Designing a minibinder against a bacterial STAS/SEC14 domain-containing protein

The target is a bacterial STAS/SEC14 domain-containing protein, possibly one domain of it. Its site is mostly helical, with basic and acidic patches beside nonpolar surface.

Target sequence: METSSSQSSTEQILSAVSHLSLPELEQVFDRVLALQARRKAEHLSVAESALLMRINQGLPPELLRRVATLRAKREDESLSDTEYEELTRLTDRTEELHAERMTALVELAQLRGVSLPALMDHLGIRFPDNV

Starting binder, 94 residues: MILDLPVRALGRDLEVRVDVDKVRARVLNVDESEELEVTAEFPREPGYVYVYIFAEIDGELLLILVRYDEETGEYIVRVRRVSDDGELTEVPLD

The two are predicted to dock like this:
Amino acid sequence: METSSSQSSTEQILSAVSHLSLPELEQVFDRVLALQARRKAEHLSVAESALLMRINQGLPPELLRRVATLRAKREDESLSDTEYEELTRLTDRTEELHAERMTALVELAQLRGVSLPALMDHLGIRFPDNV
Amino acid sequence: MILDLPVRALGRDLEVRVDVDKVRARVLNVDESEELEVTAEFPREPGYVYVYIFAEIDGELLLILVRYDEETGEYIVRVRRVSDDGELTEVPLD
Repeated sequence: METSSSQSSTEQILSAVSHLSLPELEQVFDRVLALQARRKAEHLSVAESALLMRINQGLPPELLRRVATLRAKREDESLSDTEYEELTRLTDRTEELHAERMTALVELAQLRGVSLPALMDHLGIRFPDNV
Repeated sequence: MILDLPVRALGRDLEVRVDVDKVRARVLNVDESEELEVTAEFPREPGYVYVYIFAEIDGELLLILVRYDEETGEYIVRVRRVSDDGELTEVPLD
């Protein structure tokens, strides 16, 4: 059985291109540039997907339910001092989560090379007026 | 409902105007009698109106939060600077 006598893929490619005429080499170079641009675009698409997930993930339902419960107690004037401190902490956490989403919007705008207003319009983040 | 809030940040007097019903926000640079170009988002949460406003002043990108408590009528305002990579830094209110 023959031991591996094959060159690495890179070496094989470099060997093949060394024999091309100048016009052929220029043609290969153009196609390699196109391939590289395409792979860079796929990488950006993965990064964009991650940012979109951060933008769209929403608040934890448990956080929202607890805030609603504590606000109902406040409305009934039955909120204890400890519960008041908890409502404050949960409200601060809500603001932190919103801020993380805003950060992701800035990052995505930069990755797409668009202004932040244009990005937000495209994503539908503003609610239209309803009657 | 319109909230009309004075804010002083980065040595500038600003007036933040929020129309909750129309989901719009405006920011005026009072010192220069100039309305800033802004982008705002209104996350809907139970019992609170949150308004997040991006505004650019002197090359600095600011994120202004207004939180209005529909039950008590109280509000808070927070201002943060947004770096080019999206990190937030608290801006002390003057």

The binder meets the site mainly through its β-strands, and every edit is to the binder. All structures and binding changes are computed, not measured. Each mutant is built from, and compared with, the best design so far, initially the starting binder.

The first mutant, Lys22→Pro, Tyr52→Arg and Ile76→Val, ranks far lower. Tyr52, on a strand, hydrogen-bonds to target His98 and packs against it and Met102, while the other two residues only graze the target. Replacing that ring with a flexible cation may be the main cost, but the mutant has no reliable pose to confirm it.

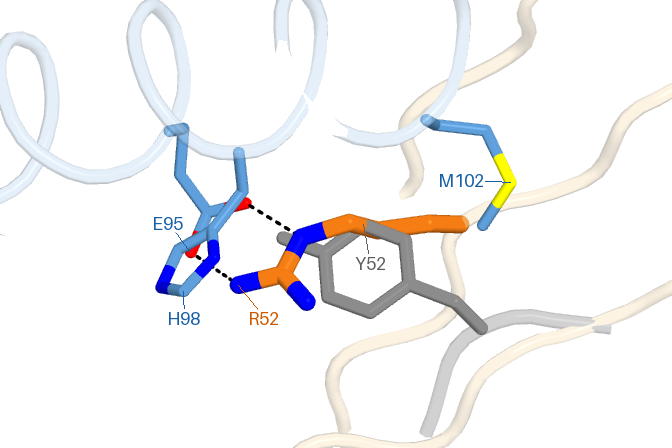
Tyr52→Arg near target Glu95, His98 and Met102, with the old side chain gray, the new one orange and target residues blue. Only one of the repeated predictions is pictured each time, with dashes for its possible hydrogen bonds; a bond that most other predictions lack is treated as absent in the text.

With Tyr52→Asp, Phe54→Val and Glu71→Gln, the modelled interaction gets much weaker. Phe54 normally rests on target Met102, Val106 and Leu116, and loop residue Glu71 pairs with target Arg71 and Arg74. Removing two rings and that charge leaves no dependable docking.

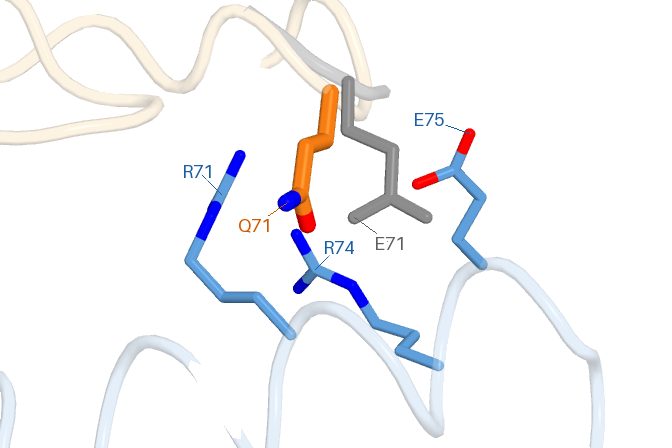
Glu71→Gln, overlaid on the earlier pose, beside target Arg71, Arg74 and Glu75.

Arg67→His, Glu71→Phe and Asp84→Val together underperform badly in silico. Asp84 is peripheral, but Arg67 forms a salt bridge with target Glu95. Mostly neutral histidine and nonpolar phenylalanine are poor replacements for charged partners, which may explain the uncertain placement.

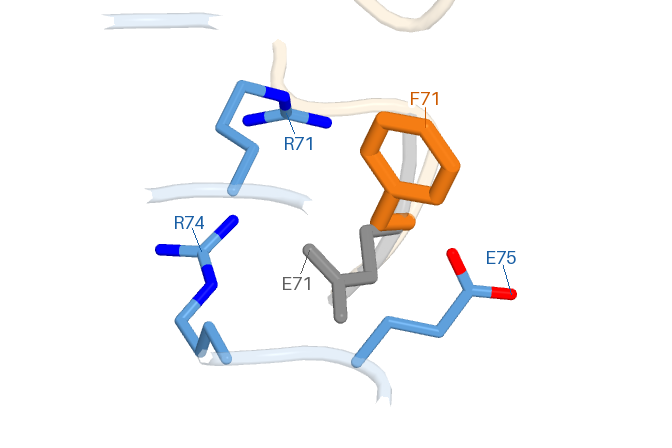
Glu71→Phe, overlaid on the earlier pose, near target Arg71, Arg74 and Glu75.

The mutant Lys22→Arg, Thr39→Leu and Val82→Leu is predicted to bind more weakly. Leu39 extends threonine's strand contacts with target Pro117 and Met120 to Leu116 and Phe127. Leu82 still meets target Val106, and Arg22 stays marginal. These contacts do not explain the decline.

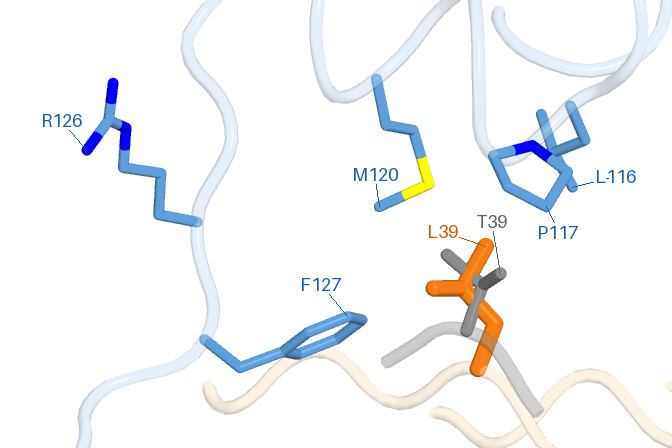
Thr39→Leu among target Leu116, Pro117, Met120 and Phe127.

Combining Asp21→Lys, Arg67→Asn and Gly86→Asn ranks much lower. Asp21 has no steady contact, whereas Gly86's backbone hydrogen-bonds to target Thr103. Short, neutral asparagine cannot reproduce Arg67's salt bridge to target Glu95, a plausible cause, though the new pose is unresolved.

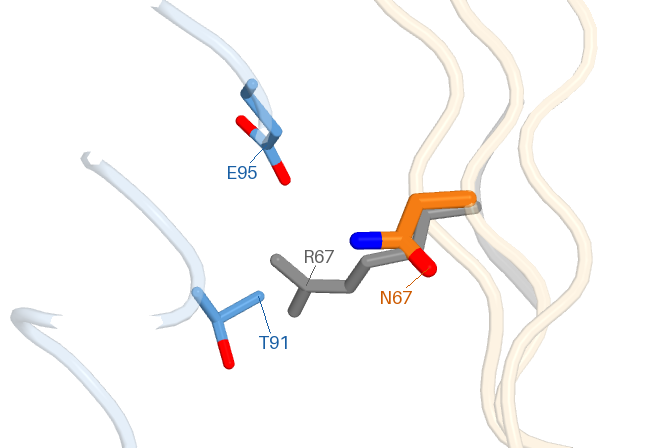
Arg67→Asn, overlaid on the earlier pose, near target Thr91 and Glu95.

Lys22→Glu, Phe54→Trp and Glu71→Ala greatly weaken the modelled interaction. Tryptophan may crowd the nonpolar patch around target Met102, and alanine cannot pair with the target's arginines. With no trustworthy pose, these effects cannot be separated.

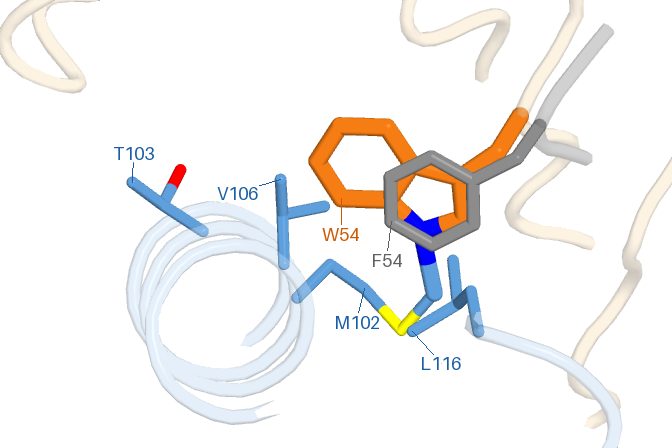
Phe54→Trp beside target Met102, Val106 and Leu116.

For Val23→Thr, Pro43→Ala and Asp69→Gln, predicted binding is far weaker. The original strand residues meet target Phe127, His98 and the Arg71–Arg74 pair, respectively. Threonine brings a hydroxyl to a nonpolar contact, alanine offers less surface, and glutamine removes a complementary charge. No clear binding mode emerges.

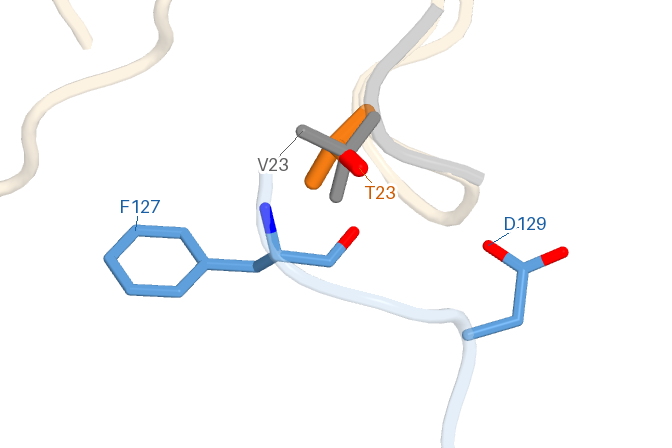
Val23→Thr, overlaid on the earlier pose, near target Phe127 and Asp129.

The mutant Val23→Phe, Ala40→Trp and Glu41→Phe underperforms in silico. Phe23 keeps the contact with target Phe127, and Trp40 now leans on target Arg126. Phe41 packs against target Arg101, Met102 and Ile125 but gives up glutamate's salt bridge to Arg101. The added bulk may not repay leaving that arginine without its polar partner.

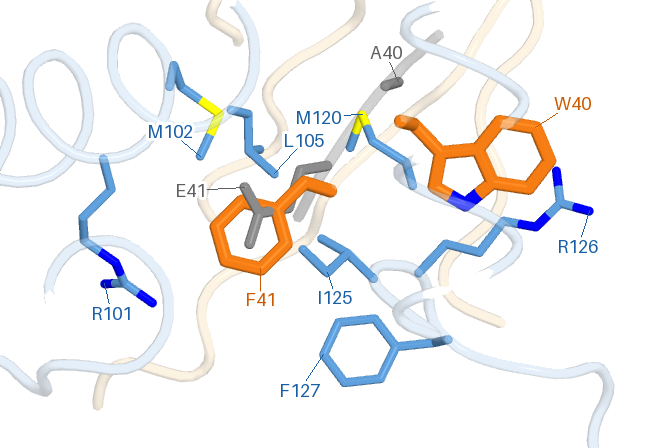
Glu41→Phe and Ala40→Trp near target Arg101, Met102, Ile125 and Arg126.

Val38→Phe, Leu65→His and Leu88→Arg drop the design far down the ranking. Val38 lies outside the interface, but the two strand leucines pack against target Glu95 and Ala99, respectively. Polar replacements may fit those contacts poorly, although the mutant's placement is too uncertain to tell.

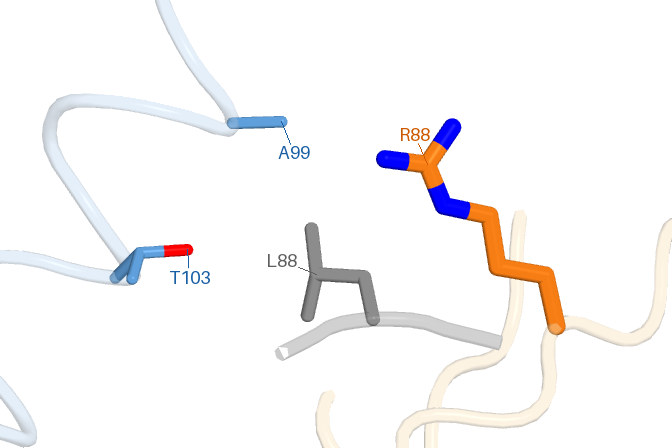
Leu88→Arg, overlaid on the earlier pose, near target Ala99 and Thr103.

A mutant with Thr39→Ala, Asp69→Glu and Glu71→Asn is predicted to bind much more weakly. Alanine offers less to target Pro117 and Met120. Opposite the target's arginines, one acid is lengthened and the other neutralized, perhaps upsetting both reach and charge. The model finds no convincing arrangement.

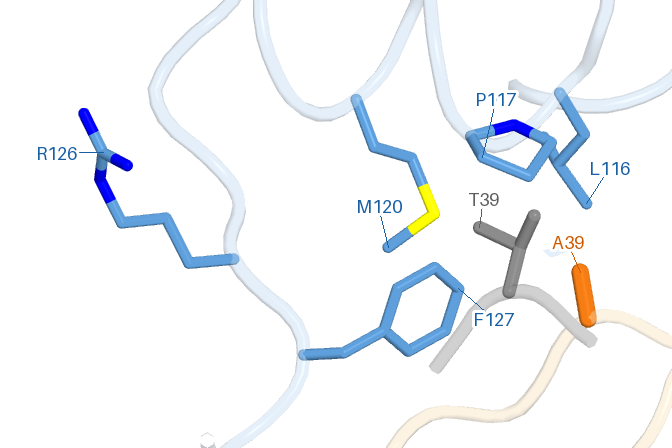
Thr39→Ala near target Leu116, Pro117 and Met120.

Ala25→Val, Asp69→Asn and Glu71→Asp also rank far lower. Ala25 makes no lasting contact. Asn69 keeps aspartate's shape without its charge, leaving only a shortened acid for target Arg71 and Arg74. This suggests that charge matters here, though no firm pose supports the inference.

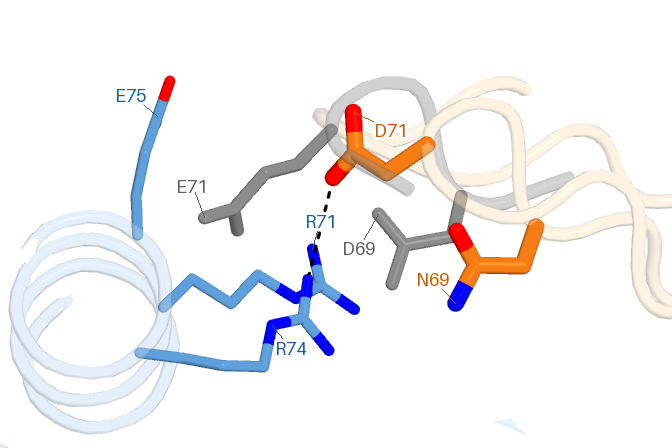
Glu71→Asp and Asp69→Asn opposite target Arg71, Arg74 and Glu75.

After Phe54→Tyr, Leu63→Ile and Ile76→Arg, the modelled interaction is much weaker and its geometry uncertain. Phe54 and Leu63 both pack on target Met102, where an added hydroxyl or altered branching could spoil the fit. Arg76 also puts charge at a previously nonpolar strand position.

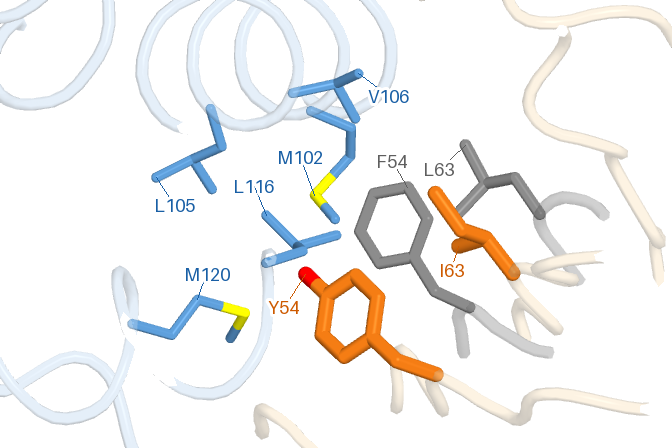
Phe54→Tyr and Leu63→Ile around target Met102, Val106 and Leu116.

Gly47→Tyr, Tyr52→Lys and Glu71→Tyr underperform by a wide margin in silico. Gly47's backbone hydrogen-bonds to target Arg71, and a large side chain may strain its loop. The ring against target His98 and an acid facing the arginines also go, and no credible complex remains.

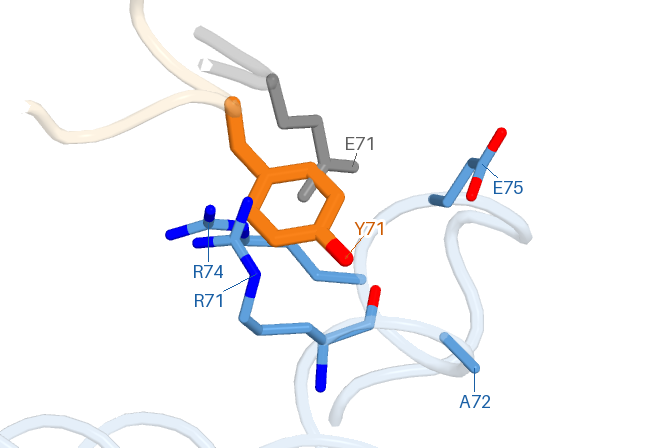
Glu71→Tyr, overlaid on the earlier pose, near target Arg71, Arg74 and Glu75.

With Pro46→Ala, Leu63→Phe and Thr72→Ser, the design ranks lower. Ala46, in a loop, gains packing on target Val67 and a backbone hydrogen bond to target Arg71. Phe63 still meets target Met102, but Ser72 loses a faint contact and binder Pro43 leaves target His98. The contacts offer no clear cause.

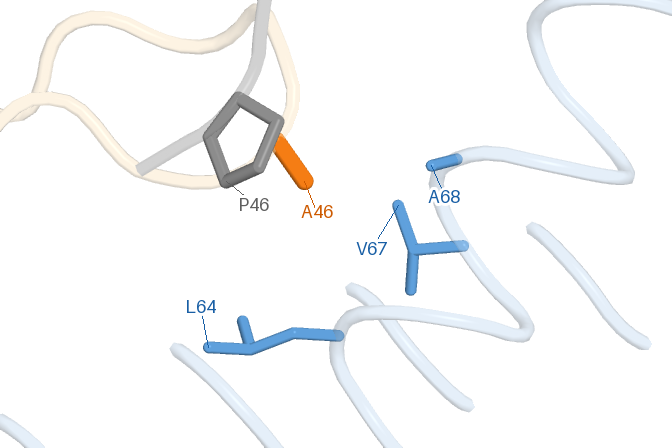
Pro46→Ala beside target Leu64, Val67 and Ala68.

Predicted binding weakens with Glu71→Asp, Asp84→Asn and Leu88→Glu. Asp71 keeps both salt bridges, so a shorter acid can reach, but it loses its contacts with target Glu75. Asn84 gains a backbone hydrogen bond to target Gln110, and Glu88 trades packing on target Ala99 for a hydrogen bond to Thr103. That trade may be costly, as may the loss of binder Tyr52's bond to target His98.

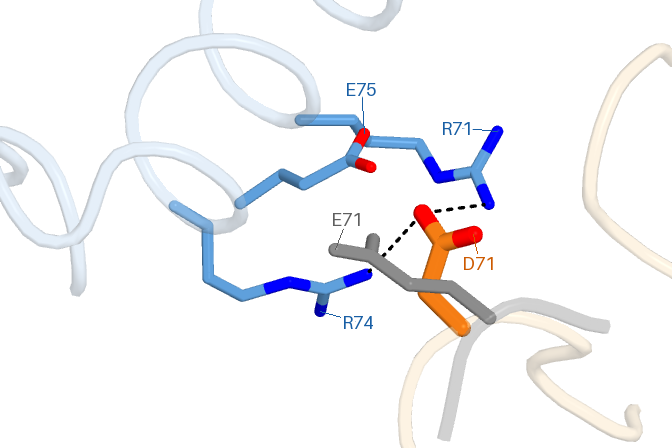
Glu71→Asp facing target Arg71, Arg74 and Glu75.

The mutant Glu41→Tyr, Tyr50→Phe and Gly86→Tyr outperforms the best design so far in silico and replaces it. Tyr41 exchanges the salt bridge to target Arg101 for a hydrogen bond, which Phe41 could not make, and adds packing on target Met102 and Met120. Phe50 keeps target Thr94 while shifting from His98 to Glu95. Tyr86 gives up the backbone bond to target Thr103 but covers Val106, Glu107 and Gln110. Broader packing that keeps a partner for Arg101 may explain the gain, though no edit is tested alone.

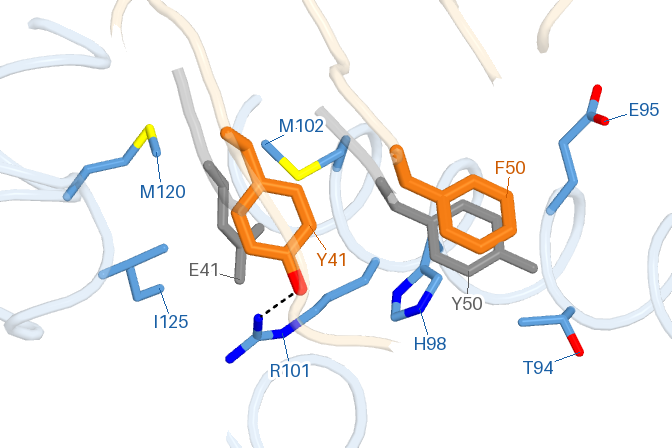
Glu41→Tyr and Tyr50→Phe near target Thr94, Glu95, His98, Arg101, Met102 and Met120.

On this new background, Tyr52→Trp, Phe54→Met and Arg78→Leu rank far lower. Tyr52 now bonds to the backbone of target Glu95, using a hydroxyl that tryptophan lacks. Methionine replaces a rigid ring on the nonpolar patch, and leucine cannot keep Arg78's salt bridges to target Asp92 and Glu95. Any of these could underlie the ill-defined pose.

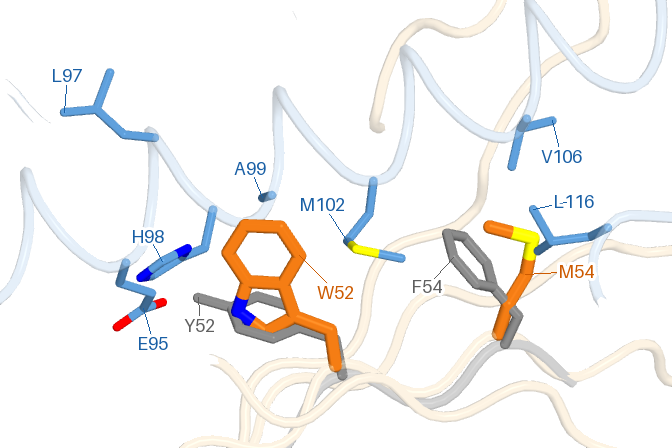
Tyr52→Trp and Phe54→Met, overlaid on the earlier pose, near target Glu95, His98, Met102 and Val106.

With Leu10→Gly, Pro43→Ala and Glu45→Ile, the modelled interaction gets stronger, and the edits are kept. Position 10 stays off the interface, and Ala43 only brushes target His98. Ile45 surrenders glutamate's hydrogen bond to His98, keeps target Thr94 and reaches Leu64 and Val67, while binder Pro46 gains target Ala68. A nonpolar side chain on this nonpolar surface is the likeliest benefit. The result also suggests that Pro43→Ala was not the main problem in the earlier mutant containing it.

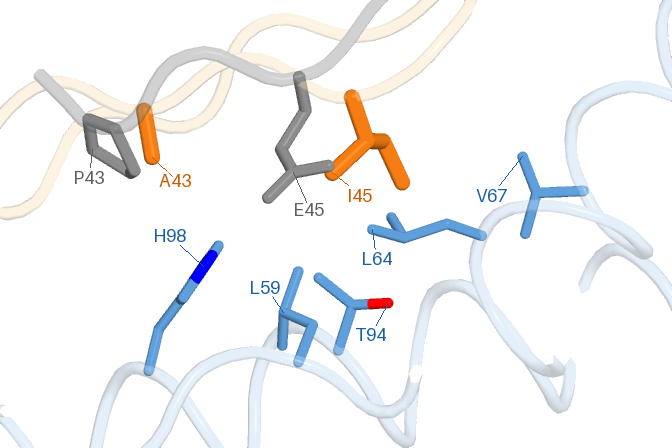
Glu45→Ile and Pro43→Ala near target Leu64, Val67, Thr94 and His98.

This design is the best overall, carrying Leu10→Gly, Glu41→Tyr, Pro43→Ala, Glu45→Ile, Tyr50→Phe and Gly86→Tyr. It ranks far higher than the start and has a confidently predicted interface.

Final sequence: MILDLPVRAGGRDLEVRVDVDKVRARVLNVDESEELEVTAYFARIPGYVFVYIFAEIDGELLLILVRYDEETGEYIVRVRRVSDDYELTEVPLD

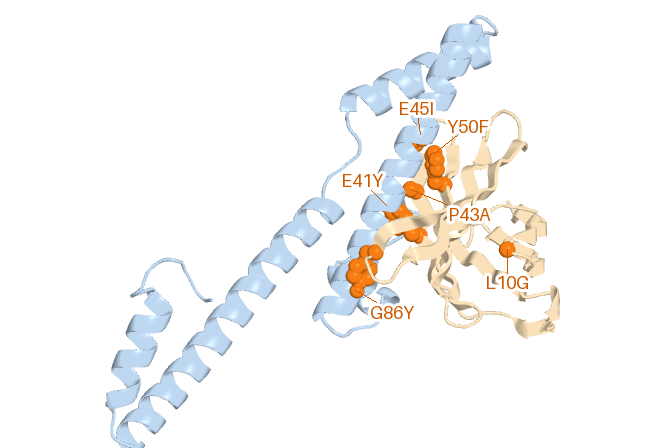
The whole final complex, target pale blue and binder pale orange, with side chains that differ from the start as orange spheres.

The predictions favor an aromatic center: binder Phe50 and Tyr52 against target His98, and Phe54 on target Met102, Val106 and Leu116. Around it, they favor a hydrogen-bonding ring at binder position 41 for target Arg101, an aliphatic side chain at 45 for target Leu64 and Val67, tyrosine at 86 over target Val106 to Gln110, and leucine at 88 against target Ala99. Charges are best kept complementary, with binder Asp69 and Glu71 facing the target's Arg71–Arg74 patch, and binder Arg67 and Arg78 facing target Asp92 and Glu95.

They disfavor removing those charges, replacing Tyr52 or Phe54, and assuming that extra bulk always helps. Because every mutant combines edits, these preferences are inferences, and real binding remains unknown.